The surface this binder covers on MraZ, a transcriptional regulator from Slackia piriformis, is mostly helical: a patch of methionines and leucines bordered by lysines and an arginine, with a short stretch of strand and loop alongside. The 72-residue minibinder lies against it with two helices and the loop between them.

Target sequence: MSGLFGEYRHKIDAKGRLSLPAALRKGLTEDTQLVVVPNVKTGFLSVYTVEAFEAWQDALFEKKGGYNPGDRMHVMLRTKLNASAMPAKIDAVGRITLVAKQREMASLEKDAVLVGNTDHFEIWDAVRWDEFQSSIDLDELLFS

Starting binder: SEYTFDDLSPRQRREFRENFDLFVGELREVGLLPPGAEPDNLSPEDREEVQQDMIDFLIDLDPDESAAAASQ

Computed backbone of the complex, before any changes:
């Protein structure tokens, strides 16, 4: 749930299964409902619990004065966000199955990097992650 | 799922035109379009997708109003 950190390299098998490192599956069981949300423009998948995803949406709409079902823009935006989310679960040995559509949307090959992001984690193609990391100027982001 | 702009009623076409720019901004703010995306600098692919999303939404929100409902 909370306290997800670190970078972990794993392989996606022929059936689209990806082992989650213990640090990223803390508190999760086979009964925990997860959602996988693609970020198609940057090219990664975010994995939330349902509760974390709903909290993220609530925070988003809180900045807009709260979700208003009478505001057609709020309805369109929430509908688009929910339609992009796909349900998922882990199996008995701690693997998540990524369907072909999800792998295509994030340009995932065989090698993946899982990255903790506090209350969720991200799944990146390993080559694309390394390119993304090499393009970041931390001095400019932190000290500008 | 393959509605087009011509399937919108005249009122829905006005709503589309009046709200397209705002919708682009909302999608950018939530990370569904890149940082710096504006209505006039979208890639052809992004523009087509956002247009199709709005068409589909307008029909779904007012299903009896559209020309598509009359042709079914």
């Amino acid at each position: 749930m909370s306290g997800l950190f670190g970078e972990y390299r794993h392989k996606i098998d022929a059936k689209g299964r990806l082992s989650l490192p213990a640090a990223l599956r803390k508190g999760l069981t086979e009964d925990t409902q997860l959602v996988v949300v693609p970020n198609v423009k940057t090219g990664f998948l975010s994995v939330y619990t349902v509760e974390a995803f709903e909290a993220w949406q609530d925070a988003l709409f809180e900045k807009k004065g709260g979700y208003n079902p009478g505001d057609r823009m709020h309805v369109m935006l929430r509908t688009k966000l929910n339609a992009s989310a796909m349900p998922a679960k882990i199996d008995a040995v701690g693997r998540i199955t990524l369907v072909a559509k999800q792998r295509e949307m994030a340009s995932l090959e065989k090698d993946a990097v899982l990255v903790g992001n506090t209350d969720h984690f991200e799944i990146w193609d390993a080559v694309r992650w390394d390119e993304f990391q090499s393009s970041i100027d931390l001095d400019e982001l932190l000290f500008s | 799922s393959e509605y087009t702009f011509d399937d919108l009623s005249p009122r829905q076409r006005r709503e589309f035109r009046e709200n397209f720019d705002l919708f682009v901004g909302e999608l950018r703010e939530v990370g569904l379009l890149p940082p710096g995306a504006e209505p006039d600098n979208l890639s052809p692919e992004d523009r087509e997708e956002v247009q199709q999303d709005m068409i589909d939404f307008l029909i779904d929100l007012d299903p009896d109003e559209s020309a598509a409902a009359a042709s079914q």

All structures and binding effects here are model predictions, not experimental findings. Each mutant is built on and compared with the baseline, the best design so far.

The first mutant is p.Glu26Met + p.Gln52Glu. Binder Glu26, in helix 1, forms a salt bridge with target Lys64 and lies against target Met73 and Leu77; Gln52, in helix 2, has no lasting contact. This variant is predicted to bind more weakly than the baseline. It has no reliable placement on the target, so contacts cannot tell us which replacement is responsible.

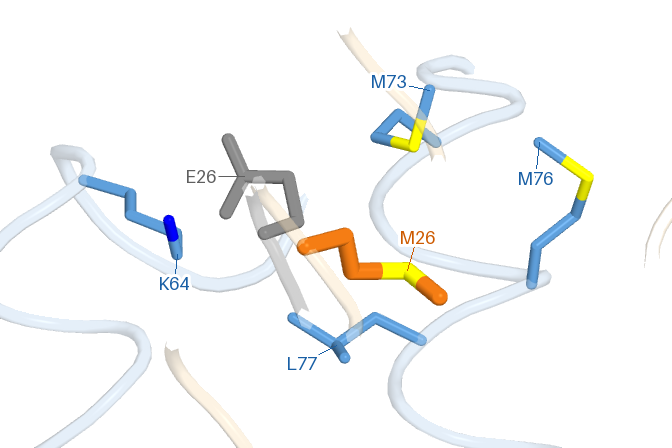
The p.Glu26Met replacement overlaid on the earlier pose, with the old side chain gray, the new one orange, and target Lys64, Met73, Met76 and Leu77 blue. In every panel, a dashed line is a polar contact in that particular model; the text counts only contacts that most of the models share.

In p.Pro39Ala, the residue replaced is a binder loop proline with no steady partner. The mutant outperforms the baseline in predicted binding and takes its place. Ala39 makes no steady contact either, but binder Leu27 now meets target Lys80, and binder Met54 meets target Met76. Target Lys41 trades binder Pro34 and Asp46 for Pro35. Perhaps a less constrained loop lets the helices settle differently.

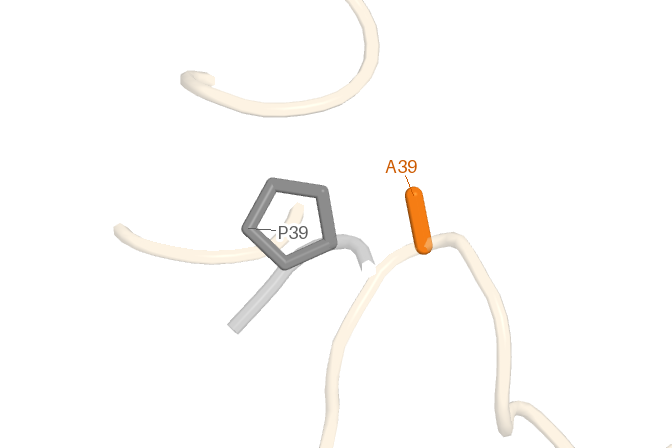
The p.Pro39Ala replacement, with no target residue near enough to draw.

Next, p.Leu61Tyr changes a helix 2 leucine that rests against target Arg72. The computed effect is to reduce binding. Tyrosine still rests on the arginine, so the contacts offer no explanation, though the larger ring may fit less well.

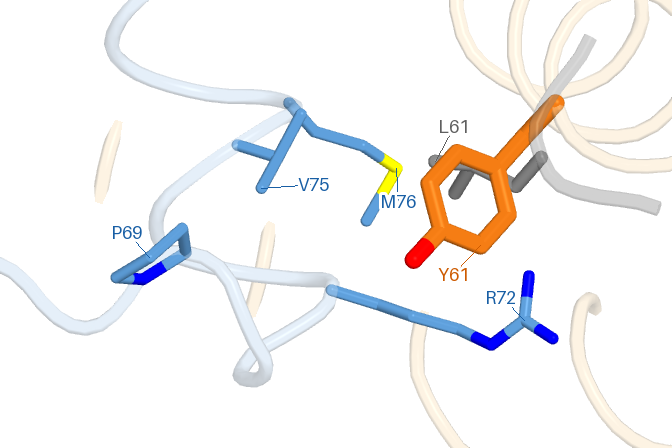
The p.Leu61Tyr replacement beside target Pro69, Arg72, Val75 and Met76.

Taken alone, p.Glu26Met removes the binder's charged partner for target Lys64. It is expected to leave affinity about the same, and the baseline stays. Methionine lies against target Lys64, Met73 and Leu77, suggesting that nonpolar contact can make up for this salt bridge.

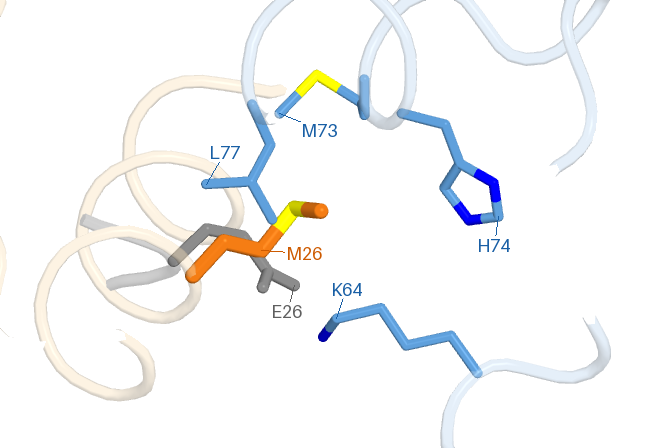
The p.Glu26Met replacement among target Lys64, Met73, His74 and Leu77.

With p.Phe23Ser, helix 1 exchanges the ring that sits on target Met73 and Met76 for a small polar group. This variant is predicted to be a far weaker binder, and its position on the target becomes uncertain. Serine probably cannot cover the methionines, whose flexible side chains mould well around an aromatic ring.

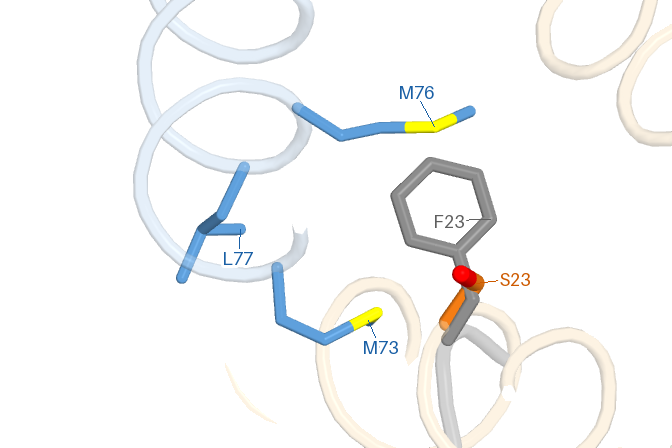
The p.Phe23Ser replacement facing target Met73, Met76 and Leu77.

The mutant p.Leu32Val + p.Leu61Ser shortens two binder leucines: Leu32 in the loop, against target Lys80 and Leu81, and Leu61, against target Arg72. It falls short of the baseline in modelled binding. Val32 only grazes its neighbours, Ser61 hydrogen-bonds to the arginine, and among other shifts binder Leu27 leaves target Lys80. Lost nonpolar contact is a plausible cause at either site.

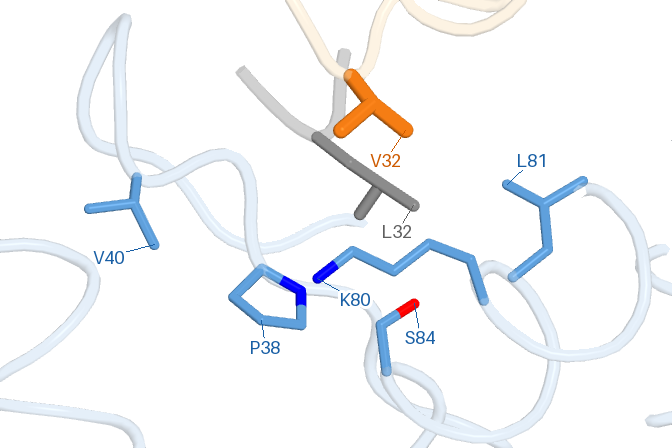
The p.Leu32Val replacement near target Val40, Lys80, Leu81 and Ser84.

Just beyond helix 2, p.Asp62Tyr replaces an aspartate that is salt-bridged to target Arg72. The predicted effect is weaker binding. Tyrosine lies against the arginine and hydrogen-bonds to it, which apparently does not compensate for the missing charge.

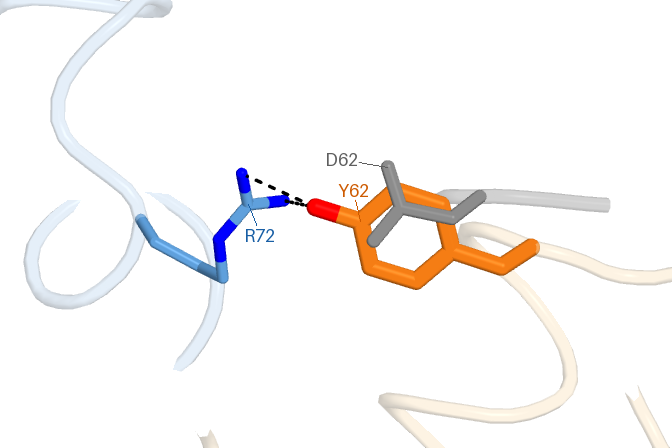
The p.Asp62Tyr replacement beside target Arg72.

The replacement p.Leu61Ile moves only the branch point of the binder leucine touching target Arg72. It is expected to lower affinity. The contact persists and so does not explain the result; branching next to the backbone may suit this helical site less well.

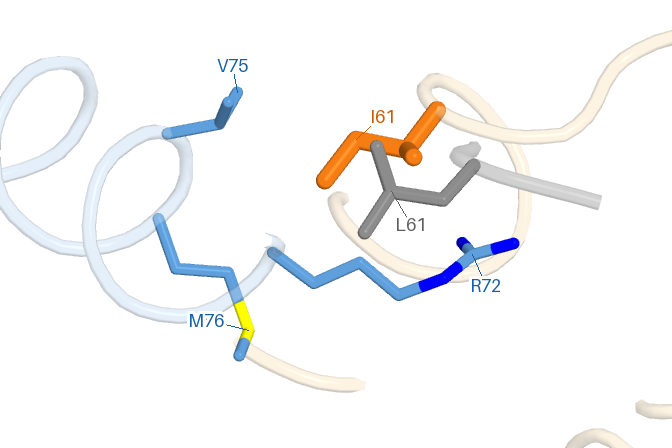
The p.Leu61Ile replacement with target Arg72, Val75 and Met76.

In p.Leu22Lys + p.Phe57Leu, the helix 1 leucine starts against target Met73, and the helix 2 phenylalanine against target Met76, Thr79 and Lys80. This variant is predicted to be a stronger binder and becomes the baseline. Lys22 still touches Met73, while Leu57 keeps Met76 and Thr79. Binder Leu61 now also reaches target Val75 and Met76, although binder Glu49 loses its salt bridge to target Lys80. Helix 2 may seat better, but neither replacement can be credited alone.

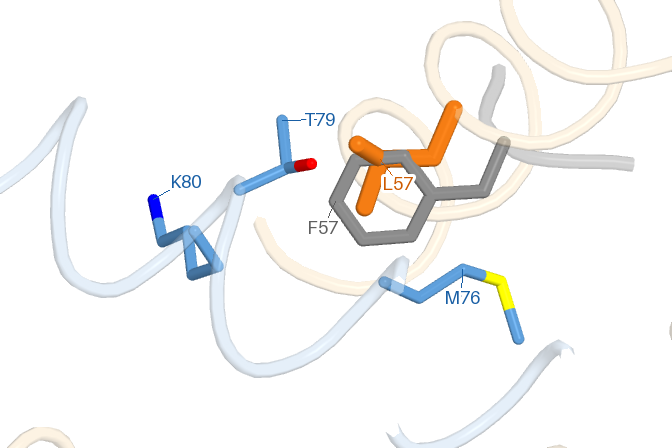
The p.Phe57Leu replacement against target Met76, Thr79 and Lys80.

The mutant p.Met54Phe + p.Leu57Phe puts rings at two helix 2 positions that touch target Met76, with Leu57 also touching target Thr79. It underperforms the baseline in predicted binding. Both rings meet Met76 and binder Glu49 regains its salt bridge, but binder Leu32 and Leu61 lose target Ser84 and Val75, respectively. The combined bulk may hold other parts of the binder away.

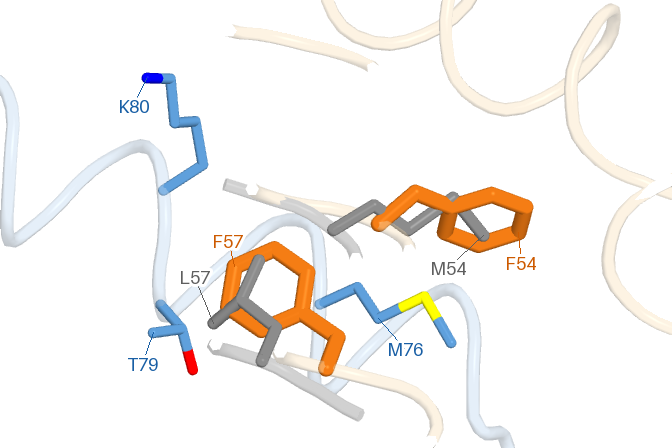
The p.Met54Phe + p.Leu57Phe pair with target Met76, Thr79 and Lys80.

Next comes p.Leu27Ile + p.Leu58Glu. Leu27 in helix 1 leans on target Lys80, and Leu58 in helix 2 on target Met76. The computed effect is a large loss of binding. Both contacts survive and Glu58 gains a salt bridge to target Arg72, while binder Glu15 stops packing against that arginine. Placing a charge against methionine may cost more than the bridge returns, though Ile27 could also contribute.

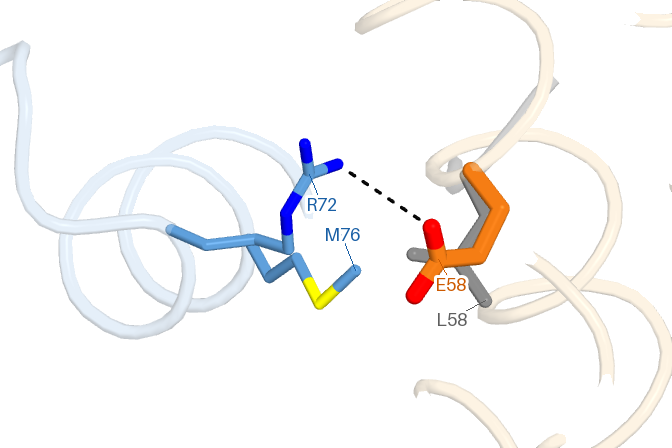
The p.Leu58Glu replacement near target Arg72 and Met76.

The replacement p.Leu27Asp puts an acid where the binder's leucine lies along target Lys80. It is expected to lower affinity sharply, and no dependable pose emerges. Lysine carries its charge at the tip of a hydrocarbon stem, and this position probably needs to pack against the stem, where a short carboxylate would be poorly hydrated.

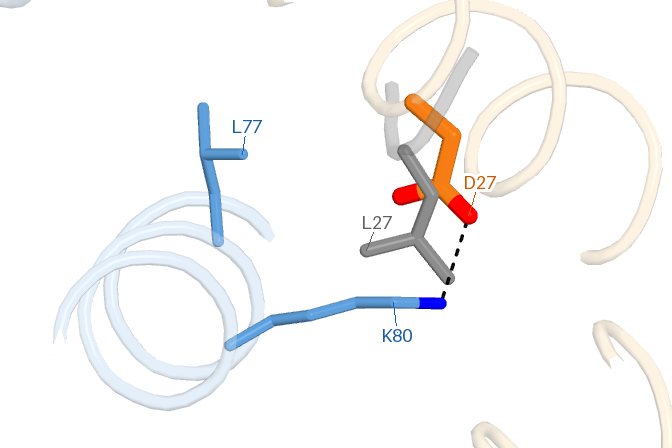
The p.Leu27Asp replacement beside target Leu77 and Lys80.

With p.Glu49Gln + p.Asp62Ser, two binder acids become neutral. In this baseline, Glu49 in helix 2 only brushes target Lys80 and Lys101, as Asp62 does target Arg72. The variant is predicted to be a much weaker binder. Gln49 has no stable contact, and Ser62 hydrogen-bonds to the arginine. Such modest contact changes hardly explain the drop; longer-range attraction to this basic surface may be what is lost.

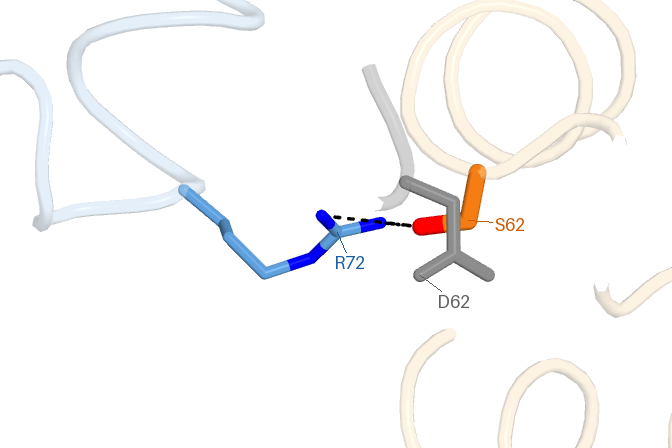
The p.Asp62Ser replacement beside target Arg72.

In p.Glu29Gln + p.Pro35Lys, the helix 1 glutamate starts in glancing contact with target Lys64, and the loop proline rests on target Lys41. The mutant roughly matches the baseline in modelled binding and is not kept. Each new side chain only skims the same lysine, suggesting that these peripheral sites tolerate change.

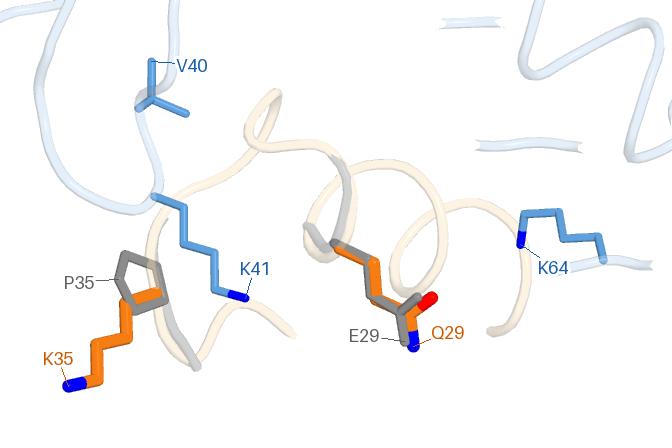
The p.Glu29Gln + p.Pro35Lys pair with target Val40, Lys41 and Lys64.

The mutant p.Glu26Met + p.Val30Ile alters helix 1 at its salt bridge to target Lys64 and at the valine nestled among target Leu60, Leu77 and Leu81. The predicted effect is reduced binding. Both positions keep their neighbours, but binder Phe23 loses target Met76, binder Leu27 loses target Lys80, and the backbone hydrogen bond between binder Gly31 and target Val40 disappears. Since Met26 is neutral on an earlier baseline, I suspect that isoleucine overfills a snug site.

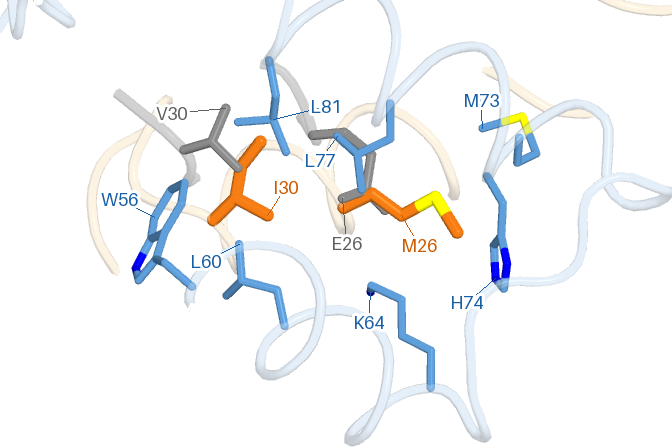
The p.Glu26Met + p.Val30Ile pair among target Leu60, Lys64, Met73, Leu77 and Leu81.

Back in the binder loop, p.Pro35Glu replaces the proline lying against target Lys41. It is expected to raise affinity and is carried forward as the baseline. Glu35 keeps that contact and adds a salt bridge, which probably outweighs binder Pro34 easing away from target Val40.

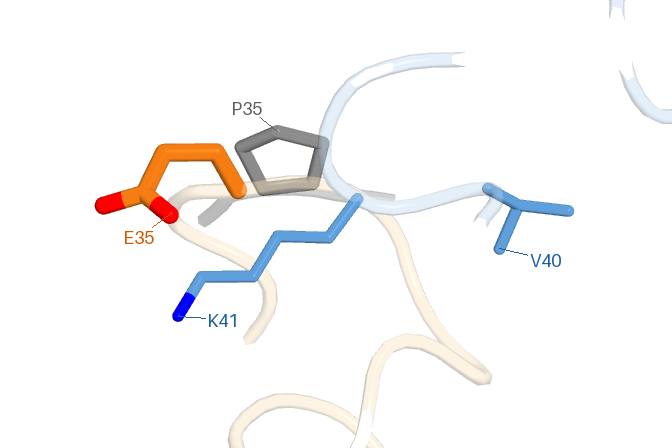
The p.Pro35Glu replacement beside target Val40 and Lys41.

The mutant p.Pro34Glu + p.Leu61Asp introduces acids at a binder loop proline that skims target Val40 and Lys41, and at the leucine covering target Arg72, Val75 and Met76. It is predicted to bind far more weakly. Glu34 remains marginal. Asp61 forms a salt bridge with the arginine but gives up the valine and methionine, and binder Asp62 loses its own bridge. The likely cost is nonpolar contact surrendered merely to move an ion pair, although Glu34 may share the blame.

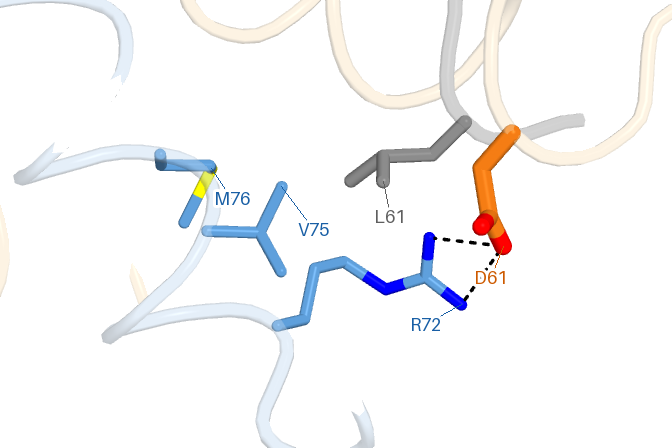
The p.Leu61Asp replacement with target Arg72, Val75 and Met76.

In p.Arg28Lys + p.Leu57Phe, the helix 1 arginine scarcely reaches target Lys41, while the helix 2 leucine sits on target Met76 and Thr79. The mutant is about level with the baseline in predicted binding, so the baseline stands. Lys28 lies against Lys41 and Phe57 keeps the leucine's partners, but binder Glu35 loses its salt bridge and binder Leu61 loses target Met76. Position 57 seems to accept either side chain, unless the two replacements offset each other.

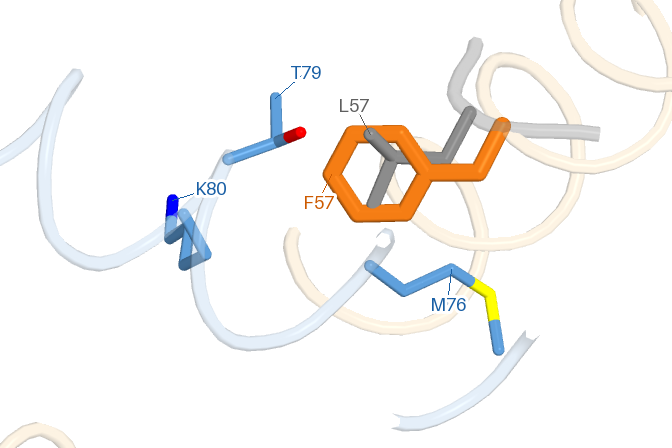
The p.Leu57Phe replacement against target Met76, Thr79 and Lys80.

With p.Asp62Gln, a neutral amide replaces the binder acid paired with target Arg72. The computed effect is to weaken binding. Glutamine touches the arginine without a salt bridge, again suggesting that charge matters here.

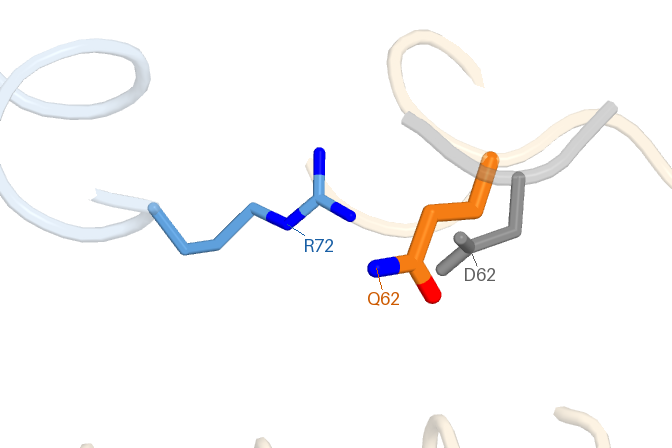
The p.Asp62Gln replacement beside target Arg72.

The best design overall carries p.Leu22Lys + p.Pro35Glu + p.Pro39Ala + p.Phe57Leu. It is predicted to bind far better than the starting binder, with a confidently modelled interface.

Final binder: SEYTFDDLSPRQRREFRENFDKFVGELREVGLLPEGAEADNLSPEDREEVQQDMIDLLIDLDPDESAAAASQ

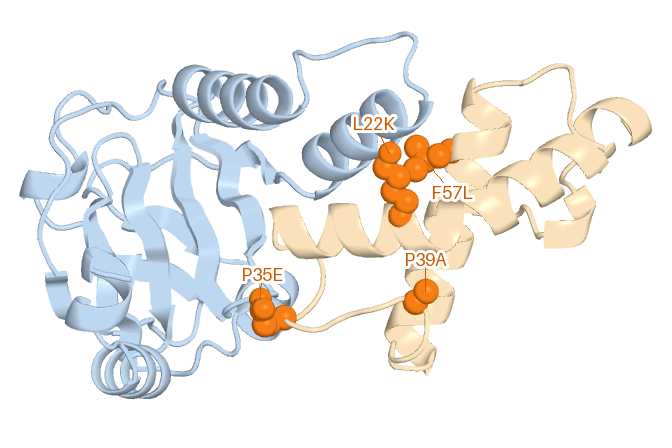
The whole final complex, with the target pale blue, the binder pale orange, and side chains that differ from the start as orange spheres.

What the predictions favor against this target is a closely fitted nonpolar centre. Binder Phe23 covers target Met73 and Met76, and the binder's small Val30 fits among target Leu60, Leu77 and Leu81. Binder Leu27 and Leu32 lie along target Lys80, while Met54, Leu57 and Leu61 in helix 2 gather around target Met76. Leucine is preferred at binder position 61 even over isoleucine, whereas position 26 accepts glutamate or methionine.

Around that centre, the predictions favor acids facing the target's basic residues: binder Glu35 for Lys41, Glu49 and Asp53 for Lys80, and Glu15 and Asp62 for Arg72. Single replacements support the charges at positions 35 and 62 most directly. The binder loop does better with alanine than proline at position 39, and its Gly31 backbone bonds to target Val40. The changes to avoid are small polar or acidic side chains at the central packing positions, even beside a lysine or arginine, added bulk that displaces neighbouring contacts, and loss of the negative charge at binder position 62.